# Designing a minibinder against a Heimdallarchaeum prefoldin subunit

The target is a subunit of prefoldin, a molecular chaperone, from Heimdallarchaeum.

Target sequence: MSSPGKLTPEQEKDVQRYYELRQSLDSIRINIQQYEIMKHDSSNALKVVDELDNSTVIYRSTGPILFQSDVETVKKSLTDELERIEVHLSSLQKREKNILNSLKEIQERLKI

The site comprises two strands joined by a turn, running from target I58 to L66, and neighboring helices that present D41, A45, V48, V74 and L78. We begin with a 64-residue minibinder whose first strand pairs with target Y59 and S61.

Starting sequence: SSDEEDEDEEVEELLEALENGEPVSPEDILRLIRRFKGTFFFVETPNGLRLIAFRGGFARFLAR

Co-folded model of the target and the binder:
């Protein structure tokens, strides 16, 4: 029977992997939050643009330059971006779930 | 204070005006878009350009 408070080499590997997975989880959650903010910002922008008359002149910035655009082009750009954000969020959420499952398995082995 | 602090105050006042829906001059907008990474959308009004939307990098905008 192993001494209380002493970890076997296998348990030490599990503890190290647990720590690494926790760091990855934290990073993934930060990325999820960033995409959720981008989604909120783009959704609000689309709401405003949806209420504009189609003849409204819109200027958009690209780096240090303003370009003239139009309501339909901006609507499509925002809609396409929201679709891409959803794809990224779905992928990140799947990774988060997989990491959480791995952490749960390690916790059960270590009884923590 | 230093010239850098005066410019930061001017940019902060500009951001507040834009958040309130106030039209701003194209010169002030160029000052803004040079400072921040992102995409700004403006509509033309008789009194200047009015911000209707902004999409930007989370970390860069918060640094201001």
């Amino acid at each position: 029977m192993s001494s209380p408070g002493k970890l076997t080499p296998e348990q030490e590997k599990d503890v190290q992997r647990y720590y690494e997975l926790r760091q990855s989880l934290d990073s993934i959650r930060i990325n999820i939050q960033q995409y959720e903010i981008m989604k909120h910002d783009s959704s609000n922008a689309l709401k405003v643009v949806d209420e504009l008359d189609n003849s409204t002149v819109i200027y958009r910035s690209t780096g240090p330059i303003l370009f003239q655009s139009d309501v339909e082009t901006v609507k499509k750009s925002l809609t396409d971006e929201l679709e891409r954000i959803e794809v990224h969020l779905s992928s990140l959420q799947k990774r988060e779930k997989n990491i959480l499952n791995s952490l749960k398995e390690i916790q059960e082995r270590l009884k923590i | 204070s230093s010239d850098e602090e005066d410019e930061d105050e001017e940019v902060e006042e500009l951001l507040e005006a834009l958040e309130n829906g106030e039209p701003v001059s194209p010169e002030d907008i160029l000052r803004l878009i040079r400072r921040f990474k992102g995409t700004f959308f403006f509509v033309e009004t008789p009194n200047g350009l009015r911000l209707i939307a902004f999409r930007g990098g989370f970390a860069r905008f918060l640094a201001r």

All structures and outcomes here come from models, and none has been checked by experiment. Each mutant is built on the running best and compared with it.

1. I33R/E44L/F58M is predicted to bind far worse. Binder I33, on the second helix, had rested against target S61 and P64, E44 against target Y59, and F58 against target Q34. The mutant has no reliable placement. A charge in the snug spot at 33 is a plausible problem, but any of the edits could contribute.

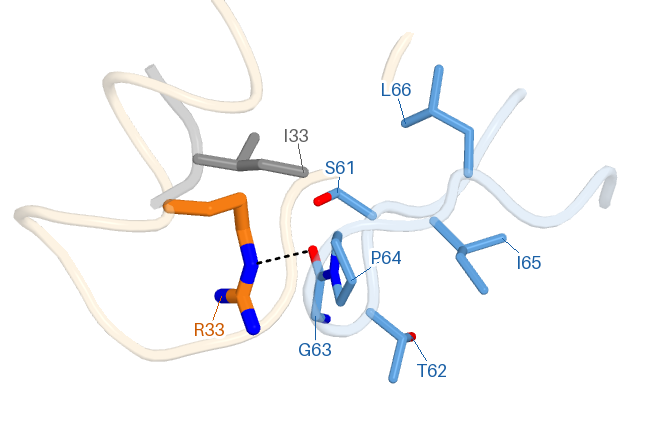
I33R beside target S61, P64 and L66, with the old side chain gray, the new one orange and target residues blue. In every panel, a dashed line is a polar contact in that particular model; the text counts only contacts that most of the models share.

2. P23A/F41Y/V43K is favored by the calculation and becomes the running best. On the binder's first strand, Y41 keeps target R60 and V74 but gives up I58, K43 still meets target T56, and E44 gains target V57. Loop position 23 stays clear of the interface. These modest shifts do not reveal which edit helps.

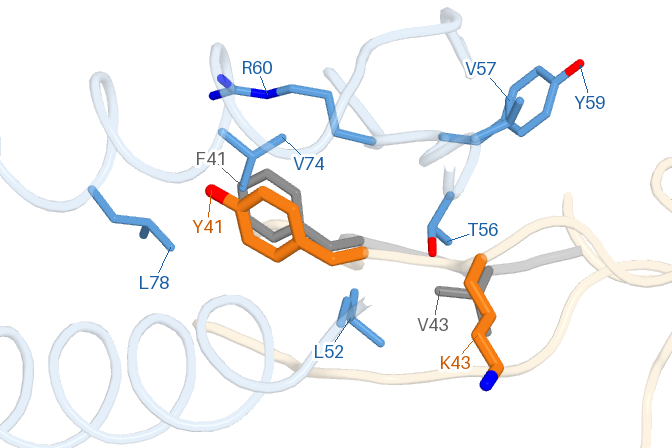
F41Y and V43K with target T56, R60 and V74.

3. I29V/L30V/R60Q leaves predicted affinity about the same, so the running best stands. On the second helix, V29 still reaches target L66, and V30 only grazes target P64. Binder position 60 has no lasting contact either way. Smaller nonpolar side chains seem tolerable here.

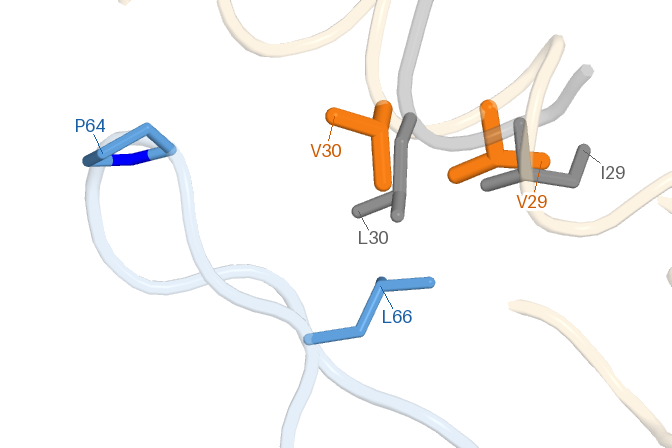
I29V and L30V near target P64 and L66.

4. E44I/R55H is expected to reduce affinity. I44 still lies against target V57 and Y59 but loses the backbone hydrogen bond to V57. In the binder's loop, H55 touches target D41 and L78 and forfeits arginine's salt bridge with target E81. Either polar loss could matter.

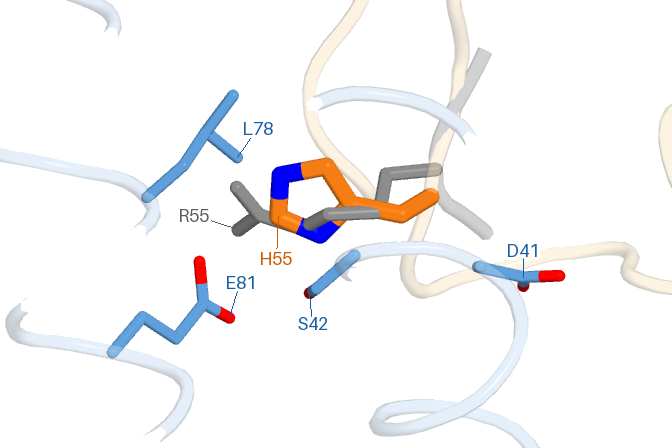
R55H among target D41, S42, L78 and E81.

5. L30P/E44N/F58Y underperforms in silico. N44 keeps the backbone bond to target V57 but no longer packs against it, Y58 leaves target Q34, and P30 loses leucine's faint contacts. Proline may also strain the second helix.

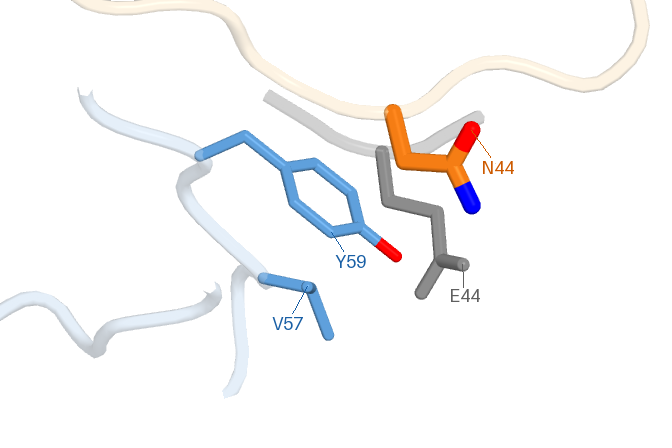
E44N beside target V57 and Y59.

6. E44R/L49I/F58Y is inferior by the score. R44 preserves glutamate's contacts and adds a hydrogen bond to target Y59, but I49, on the second strand, nearly withdraws from that ring. Y58 again loses target Q34. An extra hydrogen bond does not guarantee a better design.

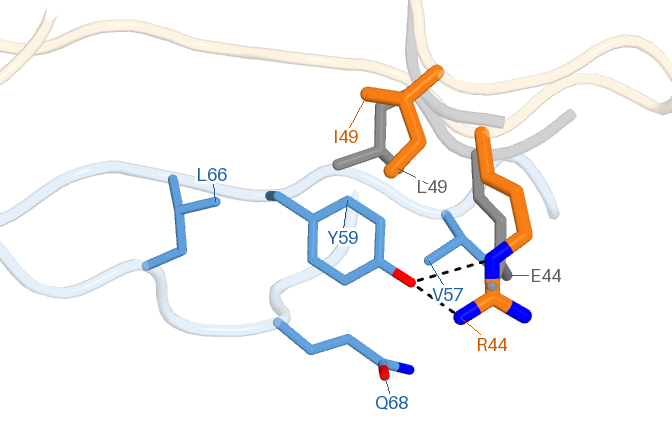
E44R and L49I with target V57, Y59 and L66.

7. With E44M/R55H, the calculation shows no clear change. M44 retains both packing and the backbone bond at target V57, while H55 touches target E81 without a salt bridge. That bridge thus looks dispensable. Mutant 4 differs only in having isoleucine at 44, so its deficit probably reflects disturbed strand pairing.

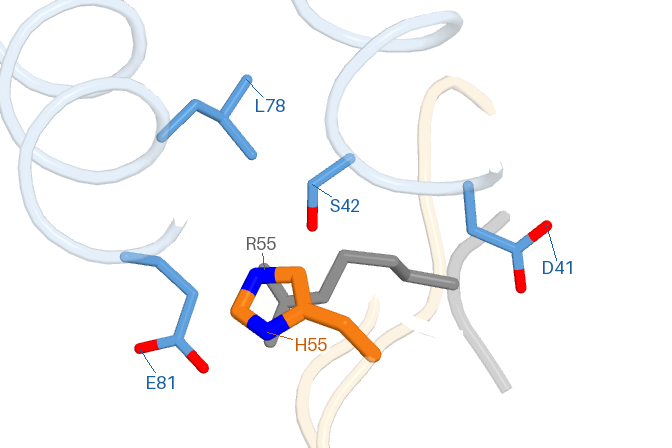
R55H with target D41, S42 and E81.

8. F42V/I52F is strongly disfavored by the calculation. V42 keeps its backbone bond to target Y59 but cannot reach target L66 as phenylalanine did. In the loop, F52 adds target V48 and V49 to the existing I58 contact. Uncovering L66 may be costly, or the new ring may crowd the helix.

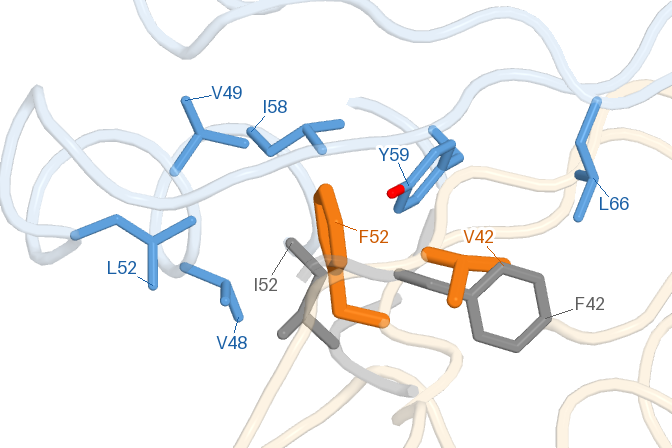
I52F and F42V with target V48, V49, I58, Y59 and L66.

9. R55P/G56T is expected to enhance affinity and is carried forward. P55 abandons the salt bridge and only brushes target D41. T56, starting the third helix, keeps glycine's backbone bond to D41 and adds hydrogen bonds to target H40 and D41. Binder Y41 also gains target A45, and I52 gains target V48. The hydroxyl suits this polar patch and proline may stiffen the loop, though neither edit is tested alone.

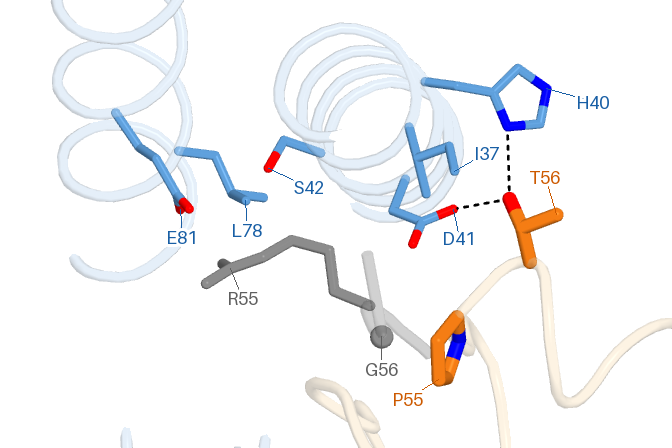
R55P and G56T near target I37, H40, D41 and E81.

10. Y41R/E44D is predicted to bind much worse. The model cannot settle on a complex. Y41 had lain against target A45, R60 and V74, and E44 against target V57 and Y59. Arginine would put a positive charge in a largely nonpolar pocket beside R60, and aspartate is a poor strand former, so both are suspect.

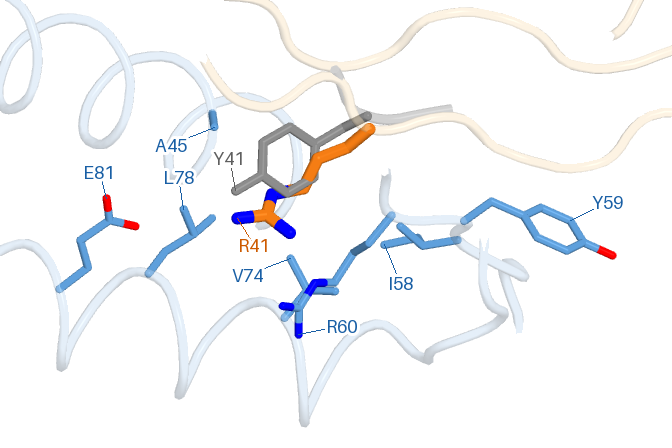
Y41R among target A45, I58, R60 and V74.

11. F40Y/P55H is disfavored by the calculation. Y40 keeps the backbone bonds to target S61 and adds packing there, and H55 sits closer against target D41. However, binder T56 loses its hydrogen bonds to D41, which may outweigh the added contact.

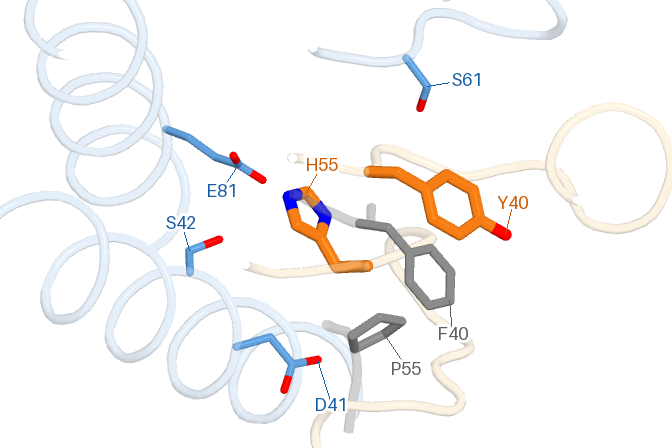
F40Y and P55H with target D41, S42 and S61.

12. I29M/A53I underperforms badly in silico. M29 has only a slight hold on target L66, while loop residue I53 meets target A45 as alanine did. Binder I33 loses target P64, and I52 loses target V48. Extra bulk at either position may push its neighbors off the target.

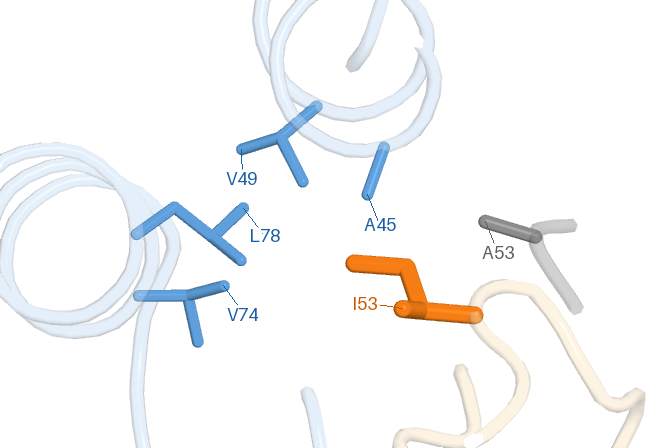
A53I facing target A45, V49, V74 and L78.

13. T39N/L49I scores about level with the running best and is not kept. N39, in the loop before the first strand, remains marginal near target R60 and S61. Binder I49 and E44 retreat from target Y59 as F42 moves onto it, and I33 replaces I29 on target L66. The exchanges appear to balance.

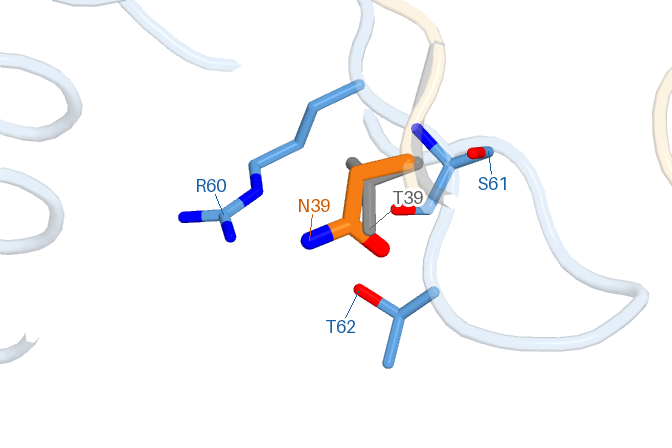
T39N near target R60, S61 and T62.

14. Y41L/F42Y/T56R is expected to reduce affinity. L41 keeps target R60 and V74 but loses A45, while Y42 covers both target Y59 and L66. R56 reaches target M38 and retains the backbone bond to D41, but lacks threonine's other hydrogen bonds. The losses at 41 and 56 are the likelier causes.

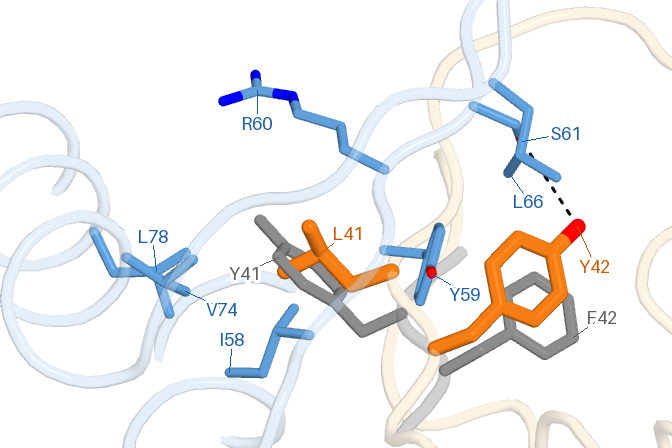
Y41L and F42Y with target Y59, R60, L66 and V74.

15. I29N/F40V is far inferior by the score. No dependable binding arrangement emerges. I29 had touched target L66, and F40 had paired with target S61. Asparagine is a poor match for a leucine surface, and valine may leave too much space, but their effects cannot be separated.

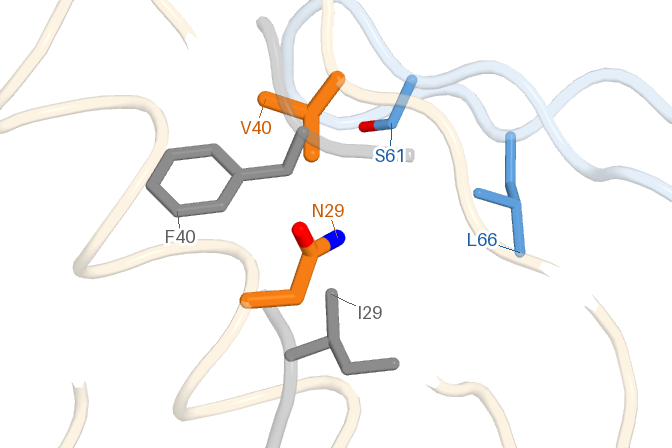
F40V and I29N with target S61 and L66.

16. I29A/F40I is predicted to bind far better and becomes the running best. I40 preserves the backbone bonds to target S61. A29 scarcely reaches target L66, but binder L30 and I33 now both pack there, and Y41 trades target A45 for I58. Trimming these side chains perhaps lets the second helix settle closer. The gain belongs to the pair.

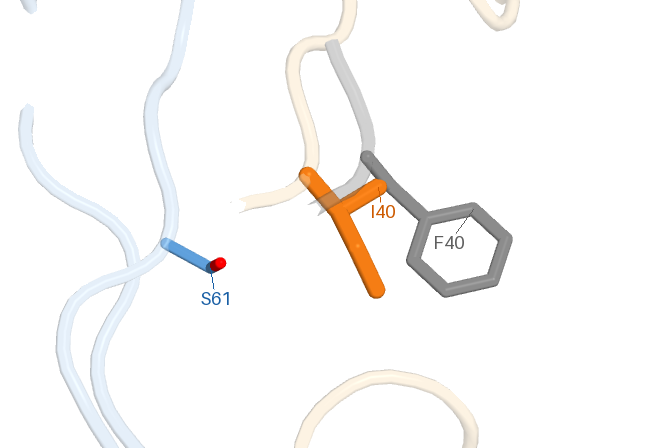
F40I beside target S61.

17. I33V/I52V is inferior by the score. V33 keeps target S61, P64 and L66 but loses I65, which binder L30 picks up. V52 still touches target A45 and V48. Removing a methyl group at both nonpolar patches may loosen the fit.

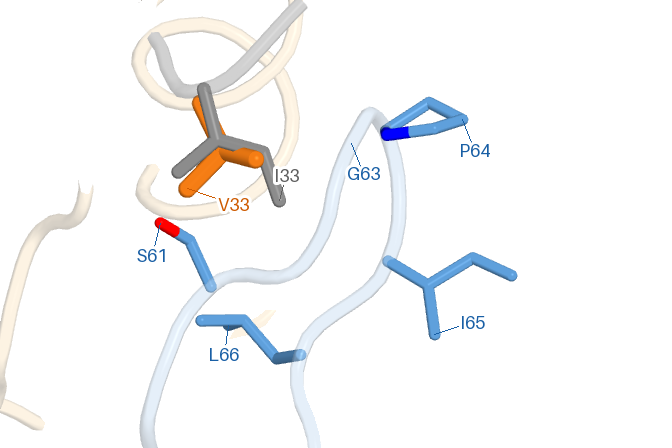
I33V with target S61, P64, I65 and L66.

18. L30E/I33V makes little difference to predicted affinity and is set aside. E30 still lies against target L66, presumably through its aliphatic portion. V33 again loses target I65, and binder T39 leaves target R60. Valine at 33 is therefore tolerable in this combination.

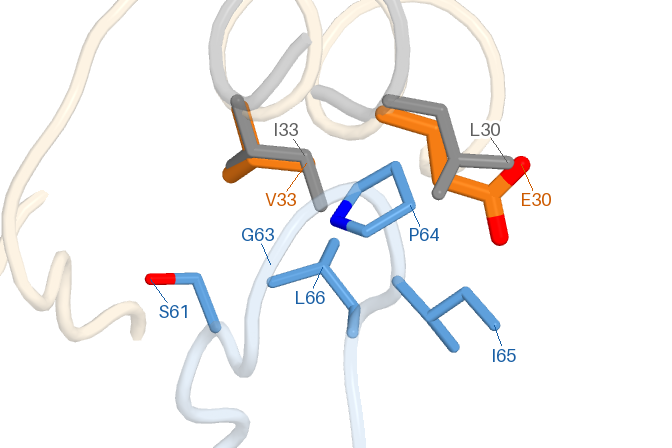
I33V and L30E with target P64, I65 and L66.

19. I52V/G57A performs much like the running best in silico, which stays in place. V52 retains target A45 and V48, and position 57 on the third helix makes no stable contact. Each valine of mutant 17 is thus tolerated with another partner, suggesting that small costs add up, although the partners could be compensating.

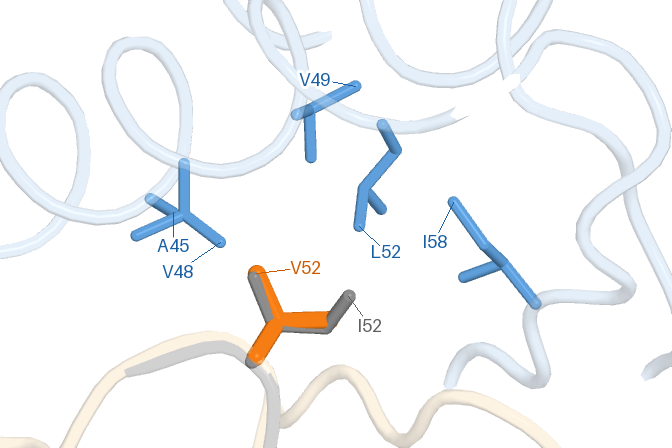
I52V with target A45, V48 and I58.

The best design overall is mutant 16, carrying P23A/I29A/F40I/F41Y/V43K/R55P/G56T. It is predicted to bind far better than the start, with a confidently modelled interface.

Final sequence: SSDEEDEDEEVEELLEALENGEAVSPEDALRLIRRFKGTIYFKETPNGLRLIAFPTGFARFLAR

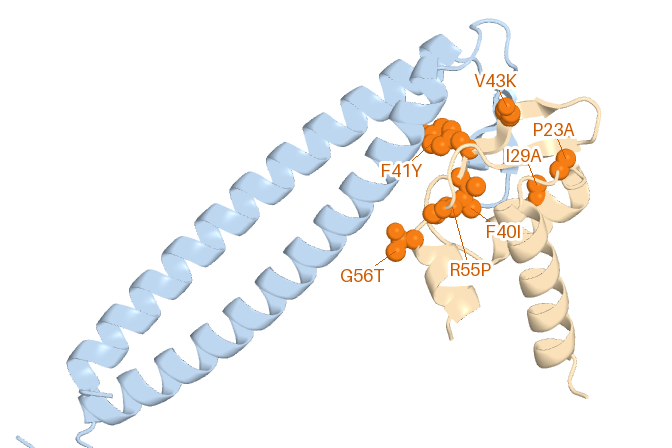
The final complex, with the target pale blue, the binder pale orange and side chains that differ from the start as orange spheres.

For this target, the predictions favor a binder strand whose positions 40, 42 and 44 form backbone bonds with target S61, Y59 and V57. The preferred side chains are isoleucine at 40 together with alanine at 29, tyrosine at 41 against target I58, R60, V74 and L78, and an aromatic ring at 42 over target L66. Position 44 accepts a long, flexible residue such as glutamate or methionine, with binder L49 alongside on target Y59.

On one side of this strand, the models favor isoleucine at 33 against the target's turn and L66, while position 30 is more permissive. On the other, they favor isoleucine at 52 and a small alanine at 53 against the target's helix, followed by proline at 55 and threonine at 56 bonding to target D41. A salt bridge to target E81 appears unnecessary.

The calculations argue against isoleucine at 44 and against shortening both 33 and 52. Arginine at 33 or 41, asparagine at 29, valine at 40 or 42, and added bulk at 52 or 53 are also best avoided, although each was seen only alongside other edits.